# A nanobody against a helical face of ribonuclease Z

The target, ribonuclease Z from Robertkochia: MIIDSNESTTLITQESISLPTFRERLTEAYSKFKNDNIIVNLLAFTGISAGDLMELHELAMDHLNSGKSFVIVNDSVNYDEVNNDLVVVPTVKEAYDLIEMDEIARDLDA

The starting nanobody (VHH): QVQLVESGGGLVQAGGSLRLSCAASGSLSDIVFMGWYRQAPGKQRELVAAITTYGYTNYADSVKGRFTISRDNAKNTVYLQMNSLKPGDTAVYYCNLHQRPYGIAQDYWGQGTQVTVSS

Predicted complex (target, then binder):
Amino acid sequence: MIIDSNESTTLITQESISLPTFRERLTEAYSKFKNDNIIVNLLAFTGISAGDLMELHELAMDHLNSGKSFVIVNDSVNYDEVNNDLVVVPTVKEAYDLIEMDEIARDLDA
Amino acid sequence: QVQLVESGGGLVQAGGSLRLSCAASGSLSDIVFMGWYRQAPGKQRELVAAITTYGYTNYADSVKGRFTISRDNAKNTVYLQMNSLKPGDTAVYYCNLHQRPYGIAQDYWGQGTQVTVSS
């Protein structure tokens, strides 16, 4: 698990382990970046299912409810099957673009 | 360098519908999102809805379930479908395009179109 924090956004890149193991490691490290927007880069995961991504659902919902973005990056999942609560985009660039839009929206509501 | 052409505003009775469109042209590069803001007299401008080029959307709480933003990427055009309109939706609606050529943020704005909702 590679963690790269820049200002208010943390990029987490994970290579080939099981999603349950990744969720466990992510939960253990969460306090380090709980106040940031989070990008979870899973581009190394090929053949991943929408059901597999549900491993991250509880953590994603908790983070979104705290008022910060949680964005998953993967380009092999069937997006039509992804749970509507999860935000999944095909590239890291789109994840940053989405967070920028949400940050601007949050600043205007403040 | 970037031009935004808005259409679709007007006068409508409460409960009615309007559809706004905004077409972007010119020096378009690294578009982050397009969207709609509104400003009523004596109020601050607020975000209504925005959509990224991938199709991710953000809505103001006051319009969720009533307004839908959509995008035609081939035409660089965004649409705002406004249903179940209320007098409180009366405002000037501005199209916005936010882009980041070479990492530098640029914002472009339309001229604004009046939406008036009568009771």
């Amino acid at each position: 698990m590679i963690i790269d924090s820049n200002e208010s956004t943390t990029l987490i890149t994970q290579e080939s382990i099981s999603l349950p193991t990744f969720r466990e490691r992510l939960t253990e490290a969460y306090s380090k970046f709980k106040n940031d927007n989070i990008i979870v880069n899973l581009l190394a995961f090929t053949g991943i299912s929408a059901g597999d991504l549900m491993e991250l659902h509880e953590l994603a919902m908790d983070h979104l409810n705290s008022g910060k973005s949680f964005v998953i990056v993967n380009d092999s999942v069937n997006y039509d099957e992804v749970n509507n609560d999860l935000v999944v985009v095909p590239t890291v660039k789109e994840a940053y673009d989405l967070i920028e839009m949400d940050e601007i929206a949050r600043d205007l509501d403040a | 360098q970037v031009q935004l052409v808005e259409s679709g505003g007007g006068l409508v009775q409460a409960g009615g519908s309007l559809r706004l469109s905004c077409a972007a042209s010119g020096s378009l590069s690294d578009i982050v999102f397009m969207g709609w803001y509104r400003q009523a007299p004596g109020k601050q401008r607020e975000l209504v809805a925005a959509i990224t080029t991938y199709g991710y959307t953000n809505y103001a709480d006051s319009v969720k379930g009533r307004f839908t933003i959509s995008r035609d990427n081939a035409k660089n055009t965004v649409y705002l479908q406004m249903n179940s309109l209320k007098p409180g939706d009366t405002a000037v609606y501005y199209c916005n395009l936010h882009q980041r050529p070479y990492g530098i943020a640029q914002d472009y704005w339309g001229q604004g179109t009046q939406v008036t909702v009568s009771s």

The site lies mainly along a helical stretch of the target, from Lys93 to Leu108. Its Leu98, Met101, Ile104, Ala105 and Leu108 form a nonpolar strip, bordered by the acidic Glu94, Asp97, Glu100 and Asp102. Nearby, the target also presents Val89 on a strand, Pro90 in a loop and the helical Tyr79.

In the starting model, the nanobody's CDR1 lies against target Asp97, Met101 and Ile104, its CDR2 spans Glu94 to Asp102, and its CDR3 reaches Glu100 and Ile104. The binder's framework residues Leu47 and Tyr37 cover target Ala105 and Leu108, respectively.

All structures and outcomes here come from prediction, with no measured affinity behind them. Each step edits the best design so far, called the parent, and is judged against it. Numbering is sequential along each chain and follows no antibody scheme.

## The CDR loops along the acidic borders

Step 1 makes the CDR2 edit Tyr54Arg, and the modelled interface deteriorates sharply. In the parent, binder Tyr54 rests against target Glu94. Arginine might seem a natural partner for a glutamate, yet the variant cannot be placed on the target with confidence. A broad, fairly rigid ring may matter more here than a complementary charge.

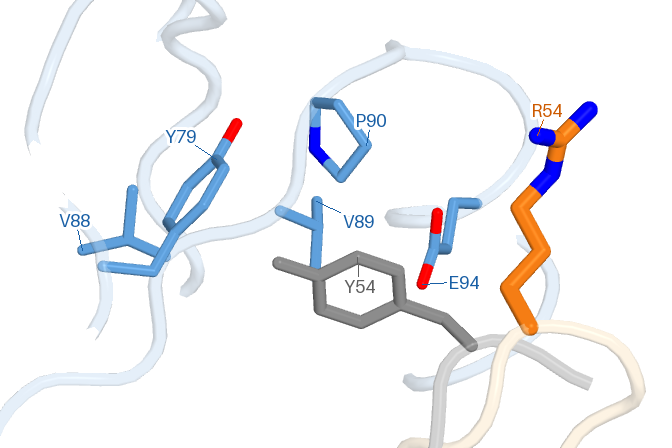
Tyr54Arg, with the old side chain in gray, the new one in orange, and target residues including Tyr79, Pro90 and Glu94 in blue. Each close-up shows one of several predicted models, with close polar atoms joined by dashes; the description keeps to bonds found in a majority of the models.

Step 2 combines Val32Tyr in CDR1 with Arg100Lys in CDR3, a pair predicted to be strongly deleterious. Binder Val32 normally sits against target Asp97, while binder Arg100 forms a salt bridge with target Glu100. The variant has no reliable binding geometry. Tyrosine may crowd the valine's space, and lysine keeps the charge without arginine's forked hydrogen-bonding group, but the two effects cannot be separated.

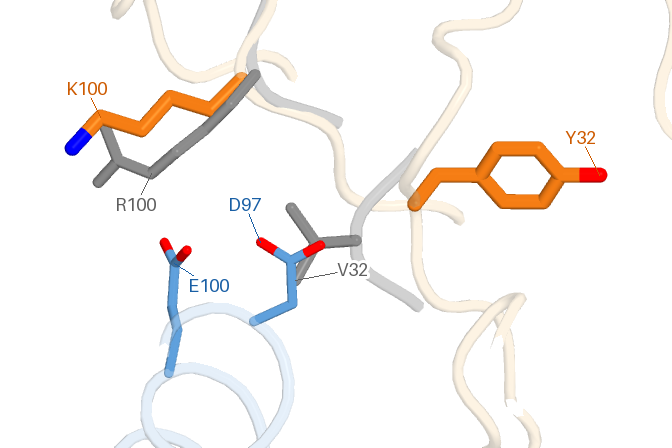
Val32Tyr and Arg100Lys, overlaid on the parent's pose beside target Asp97 and Glu100.

In step 3, Tyr54Asn and Asn58Asp enter CDR2 together, and the modelled interface deteriorates severely. The first removes the ring beside target Glu94. The second puts a carboxylate where the binder's amide had hydrogen-bonded to target Asp102, which could set two negative charges against each other. The docking becomes too uncertain to show which matters more.

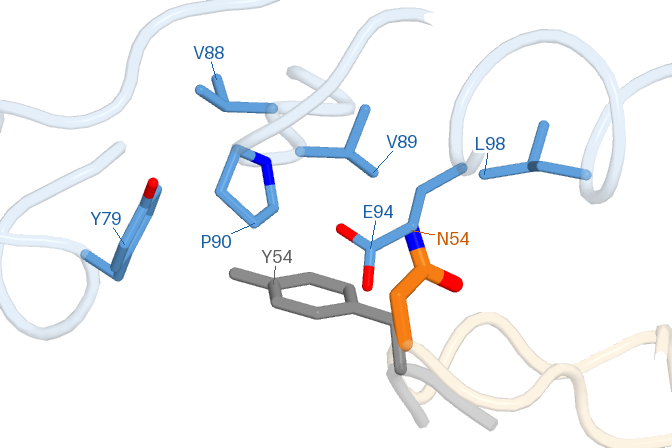
Tyr54Asn, superimposed on the parent's pose near target Pro90, Glu94 and Leu98.

Step 4 pairs Ser29Phe in CDR1 with Asn58Lys in CDR2 and is predicted to be deleterious. Binder position 29 makes no consistent contact in either form. The new Lys58 replaces the hydrogen bond to target Asp102 with a salt bridge and also reaches target Ala105. However, binder Tyr56 loses its own hydrogen bond to Asp102, and binder Thr52 loses contact with target Leu98. Those neighbouring losses may outweigh the new charge pair.

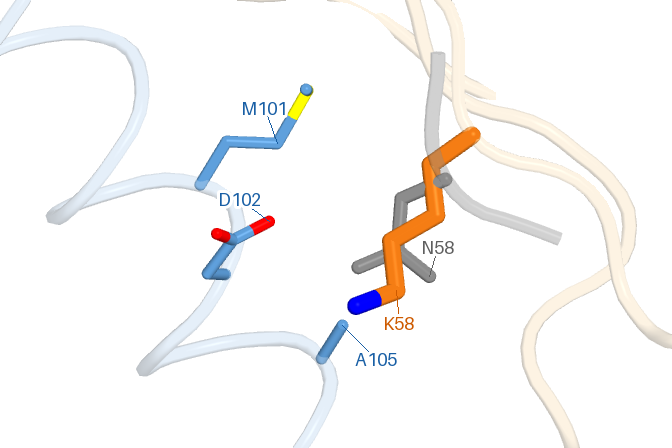
Asn58Lys beside target Met101, Asp102 and Ala105.

With Tyr54Pro, in step 5, the modelled interface deteriorates greatly, and no dependable complex emerges. Proline cannot offer the aromatic surface that lay against target Glu94, and it also restricts the CDR2 backbone. Since flexible arginine fares similarly, the missing tyrosine is the simplest shared explanation.

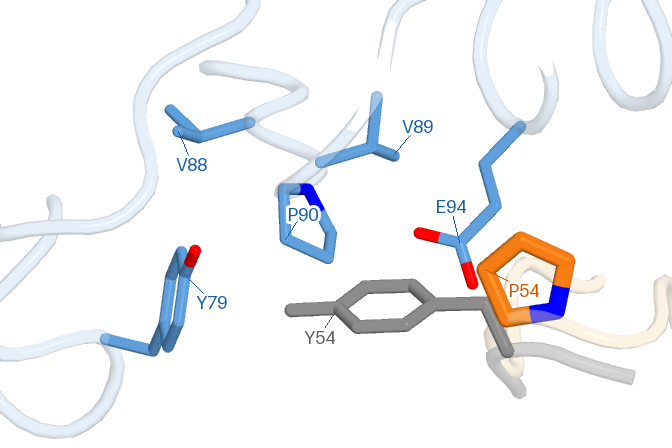
Tyr54Pro, laid onto the parent's pose near target Tyr79, Pro90 and Glu94.

Step 6 tries Asn58Met alone, an edit predicted to be deleterious. Methionine lies against target Met101, Asp102 and Ala105, but cannot donate the hydrogen bond that asparagine gave to Asp102. As with lysine, binder Tyr56 loses its bond to Asp102 and binder Thr52 parts from target Leu98. The repetition suggests that a long side chain at position 58 disturbs the seating of CDR2, whether or not it is charged.

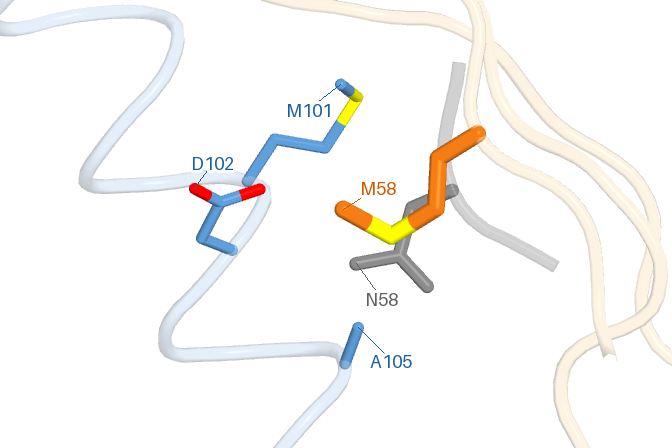
Asn58Met with target Met101, Asp102 and Ala105.

## Around target Met101 and Glu94

Step 7 introduces Tyr54Leu and Thr57Ile, both in CDR2. The modelled interface deteriorates markedly, and the nanobody's placement is unresolved. Binder Thr57 only grazes target Met101 in the parent, so suspicion falls on the loss of the ring at target Glu94. Leucine's nonpolar bulk may be a poor substitute for a flat ring, though the second edit prevents a clean conclusion.

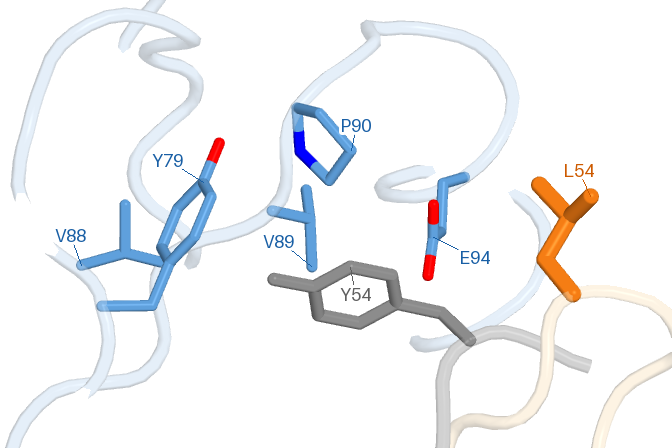
Tyr54Leu near target Tyr79, Val89, Pro90 and Glu94.

The edit in step 8, Ile51Val in CDR2, is predicted to be neutral. Both side chains make only glancing contact with target Met101. Valine keeps the branched, nonpolar character with one carbon fewer, and that carbon apparently contributes little to the interface. The edit is not carried forward.

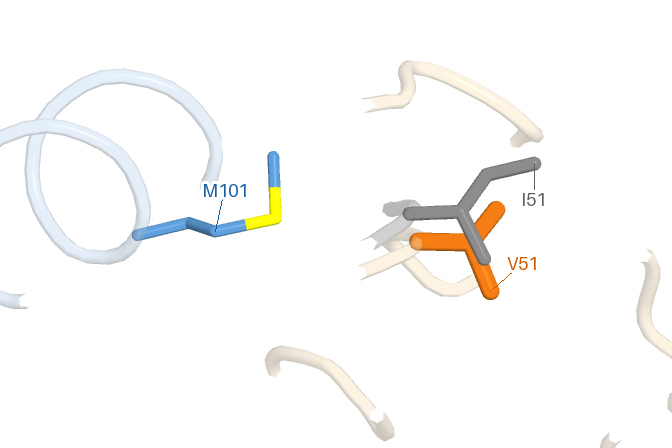
Ile51Val next to target Met101.

Step 9 joins Ile31Val in CDR1 to Tyr54Asn in CDR2, and the combination is predicted to be highly deleterious. Binder Ile31 has no persistent contact with the target, whereas Tyr54 leans on target Glu94. There is no trustworthy complex to inspect, but losing the tyrosine is again the likelier cause. An effect of valine on the shape of CDR1 remains possible.

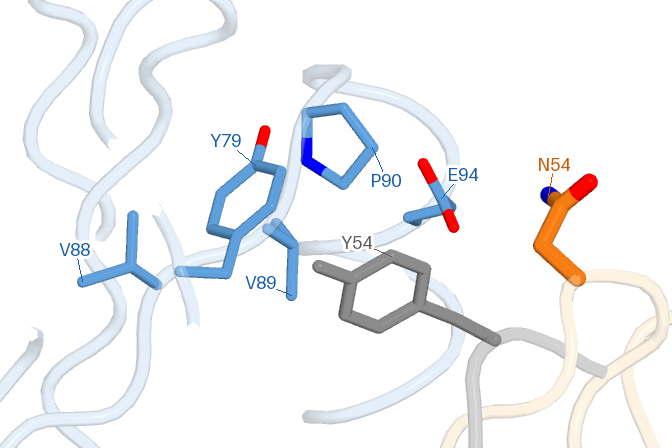
Tyr54Asn among target Tyr79, Val88, Val89, Pro90 and Glu94.

Step 10 changes adjacent CDR1 residues with Val32Thr and Phe33Met. The modelled interface deteriorates steeply, leaving no well-defined docking. In the parent, Val32 meets target Asp97, and Phe33 covers target Met101 and Ile104 in the middle of the nonpolar strip. Threonine adds polarity at about the same size, while methionine swaps a flat ring for a flexible chain. Either could loosen the fit.

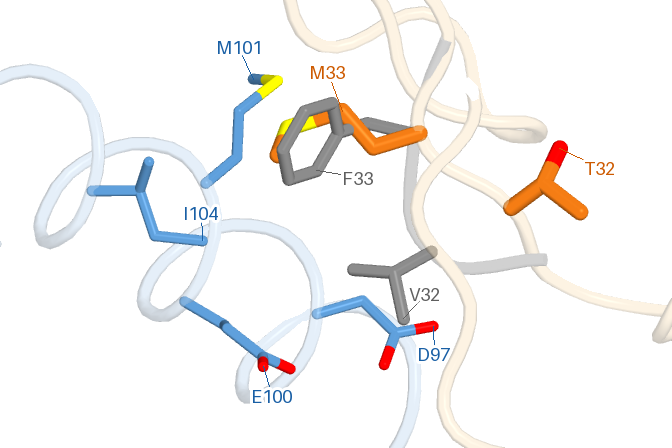
Val32Thr and Phe33Met, overlaid on the parent's pose with target Asp97, Glu100, Met101 and Ile104.

Phe33Glu and Tyr54Glu make up step 11 and are predicted to be strongly deleterious. Judging from the parent, one new carboxylate would face the nonpolar target residues Met101 and Ile104, and the other would approach target Glu94. Charge burial and repulsion are both plausible costs, on top of losing two rings, although the variant gives no convincing arrangement in which to check them.

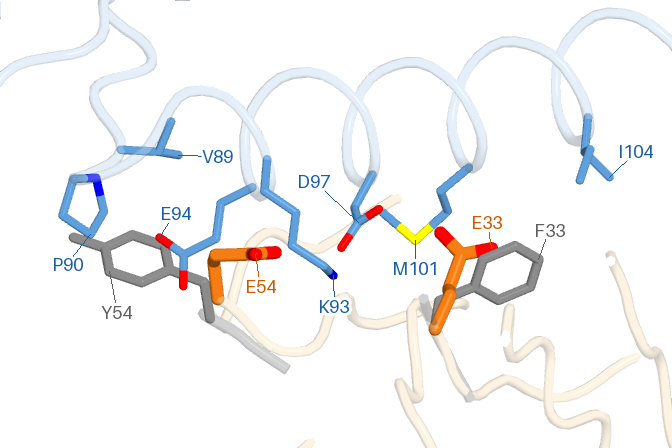
Phe33Glu and Tyr54Glu, superimposed on the parent's pose near target Glu94, Asp97, Met101 and Ile104.

Step 12 brings Ile51Leu together with Tyr54Gly, and the modelled interface deteriorates drastically. Binder Ile51 only brushes target Met101, and leucine changes its branching while keeping its size. Glycine removes the whole side chain facing target Glu94 and makes the loop more flexible. That seems the larger disturbance, but the variant's position on the target is too uncertain to confirm it.

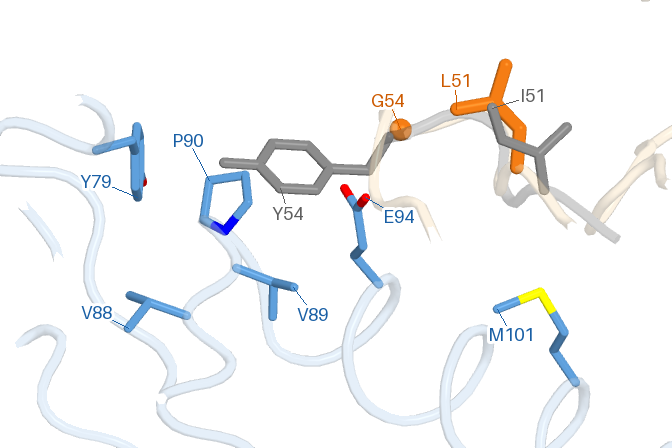
Ile51Leu and Tyr54Gly with target residues including Pro90, Glu94 and Met101.

In step 13, Phe33Ile stands alone and is predicted to be severely deleterious. This single CDR1 edit is enough to leave the nanobody without a reliable binding mode. Isoleucine is hydrophobic too, so target Met101 and Ile104 appear to need something more specific, probably the reach and flat face of the phenyl ring. The parent is still the starting design.

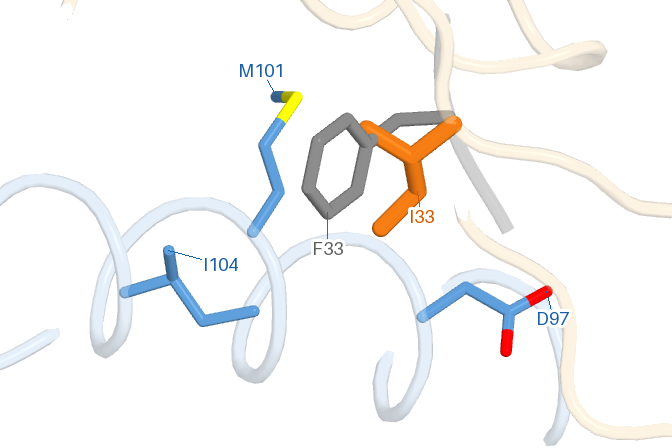
Phe33Ile, laid onto the parent's pose beside target Asp97, Met101 and Ile104.

## CDR2 and CDR3 at target Glu94 and Glu100

Step 14 combines Tyr56Ser in CDR2 with Tyr102Asp in CDR3, and the modelled interface improves. Binder Tyr56 had lain across target Val87, Leu98, Met101 and Asp102, with a hydrogen bond to Asp102. The much smaller serine keeps the Leu98 contact and hydrogen-bonds to target Glu94 instead. Binder Thr52 loses its contact with Leu98, but it too now bonds to Glu94, and binder Tyr54 touches target Pro90 as well as Glu94.

One reading is that removing the bulky ring lets CDR2 settle around Glu94, where small hydroxyl groups suit the carboxylate. Binder position 102 has no stable contact before or after, but an indirect contribution cannot be excluded, so the gain belongs to the pair. Both edits are carried into the new parent.

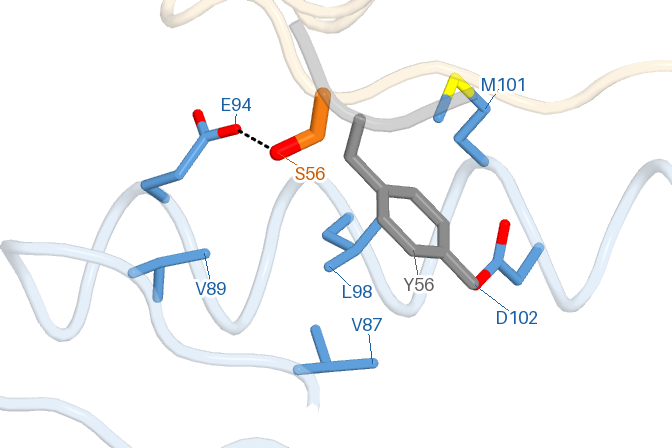
Tyr56Ser with target Val87, Glu94, Leu98, Met101 and Asp102.

Step 15 adds Thr52Lys and Thr57Tyr to this parent's CDR2, a combination predicted to be highly deleterious. Binder Thr52 offers a hydrogen bond to target Glu94 while fitting against target Met101, which binder Thr57 only skims. Both replacements are much larger, and the complex is no longer well defined. Crowding could explain why a lysine brings no rescue even among acidic residues.

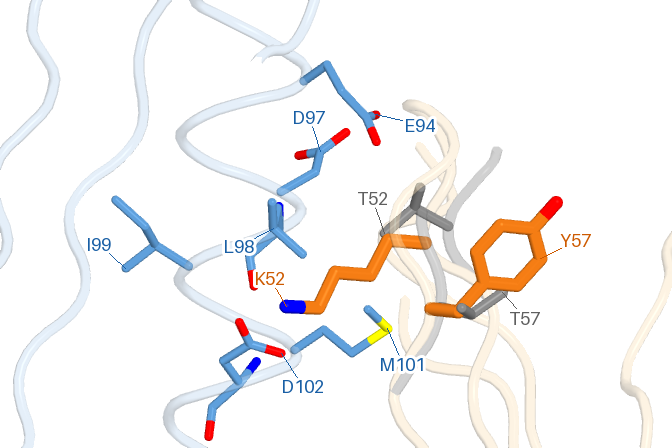
Thr52Lys and Thr57Tyr, overlaid on the parent's pose near target Glu94, Asp97, Leu98 and Met101.

With the CDR3 edits His98Tyr and Arg100His, in step 16, the modelled interface deteriorates sharply. The parent holds target Glu100 through a hydrogen bond from His98 and a salt bridge from Arg100, and His98 also meets target Ile104. Tyrosine would move the hydrogen-bonding group farther out, while histidine is shorter than arginine and mostly uncharged. The variant docks unreliably, plausibly because both polar partners of Glu100 change at once.

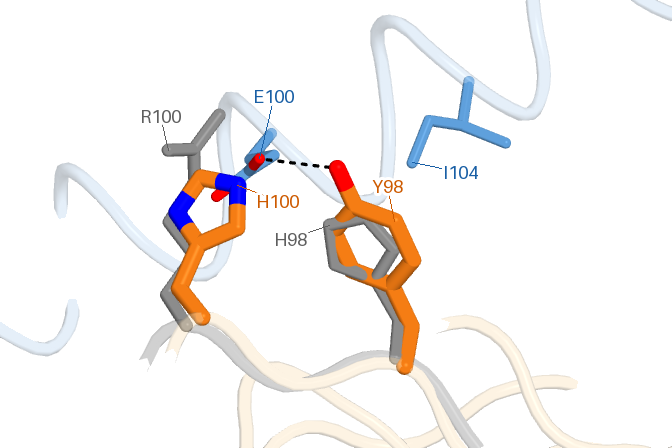
His98Tyr and Arg100His beside target Glu100 and Ile104.

Step 17 makes the single edit Thr52Tyr, which is predicted to be strongly deleterious. Tyrosine retains a hydroxyl but carries it at the far end of a ring, where it is unlikely to reproduce threonine's bond to target Glu94 and close fit against Met101. No credible placement results. Together with the lysine variant, this suggests that binder position 52 has little room to spare.

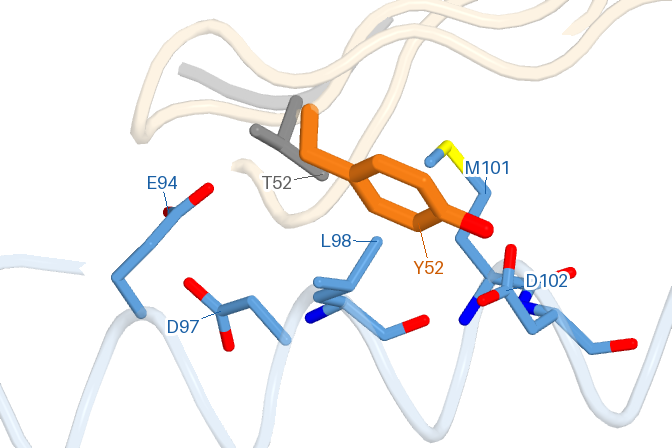
Thr52Tyr, superimposed on the parent's pose with target Glu94, Asp97, Leu98, Met101 and Asp102.

Step 18 puts Tyr54Arg and Ser56Arg into CDR2, and the modelled interface deteriorates greatly. The binder gives up the ring against target Pro90 and Glu94, along with the serine that bonds to Glu94 and touches Leu98, and finds no clear alternative pose. Tyr54Arg was already damaging on the earlier parent, so little can be said of Ser56Arg itself. Extra positive charge does not seem to make up for lost fit.

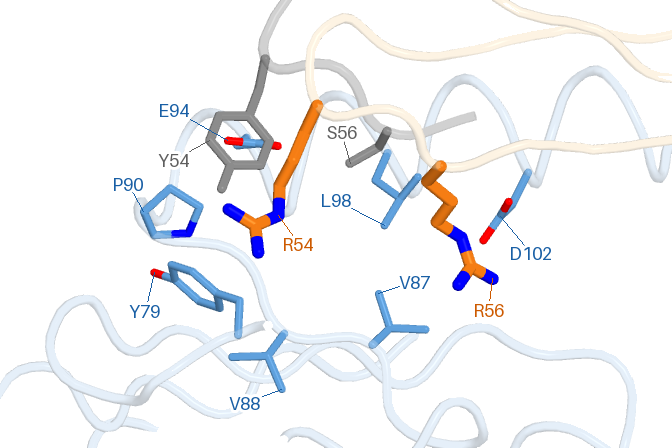
Tyr54Arg and Ser56Arg near target Pro90, Glu94, Leu98 and Asp102.

Step 19 makes the CDR3 edit Gln99Arg, which is predicted to be beneficial. Neither side chain contacts the target consistently. Elsewhere, binder Thr52 gains contact with target Asp97, and binder His98 loses its packing against target Glu100 while keeping the hydrogen bond. These shifts do not explain the gain. Longer-range attraction to the acidic surface or a change in loop shape might contribute. The edit is kept.

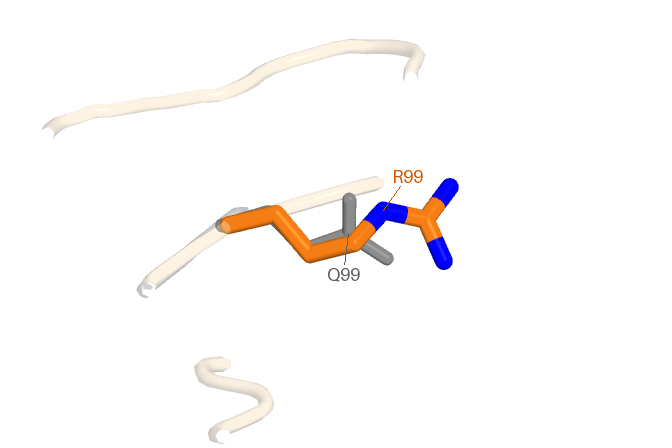
Gln99Arg, with no target residue close enough to be drawn.

## The interface as a whole

The best design overall carries Tyr56Ser, Gln99Arg and Tyr102Asp: QVQLVESGGGLVQAGGSLRLSCAASGSLSDIVFMGWYRQAPGKQRELVAAITTYGSTNYADSVKGRFTISRDNAKNTVYLQMNSLKPGDTAVYYCNLHRRPDGIAQDYWGQGTQVTVSS

Its modelled interface is much improved over the start, although the prediction is only moderately confident and real binding remains unknown.

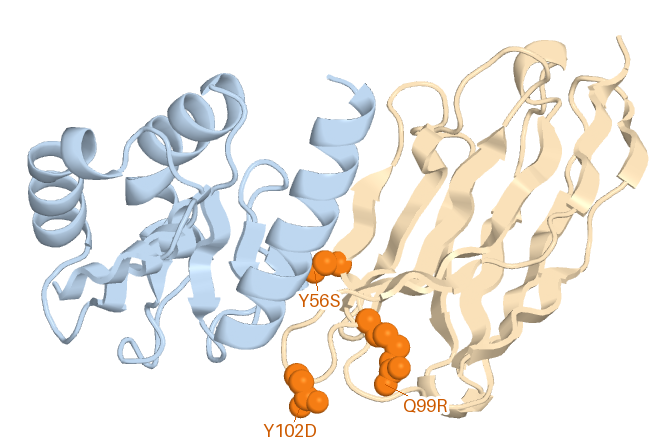
The final complex, with the target in pale blue, the binder in pale orange, and the side chains from Tyr56Ser, Gln99Arg and Tyr102Asp as orange spheres.

The predictions favor a binder that covers the target's nonpolar strip closely. Binder Phe33 lies on target Met101 and Ile104, and binder Tyr54 on target Pro90 and Glu94. Single edits support keeping both rings. Binder Ala50, Leu47 and Tyr37 continue the cover over target Met101, Ala105 and Leu108, though they are untested. Binder Val32 fits against target Asp97 and Glu100, and is varied only alongside other edits.

At the acidic borders, the predictions favor well-placed hydrogen-bond donors, and in CDR2 compact ones. Binder Thr52 and Ser56 serve target Glu94, binder Asn58 serves target Asp102, and binder His98 and Arg100 share target Glu100. The one added positive charge that is predicted to help, binder Arg99, lies outside the direct contacts.

The models argue against replacing the binder's rings at 33 and 54 with nonaromatic residues, adding bulk at 52, or lengthening the side chain at 58. They also discourage putting lysine or arginine into CDR2 merely because a target carboxylate is nearby, since on this surface shape appears to count for more than charge.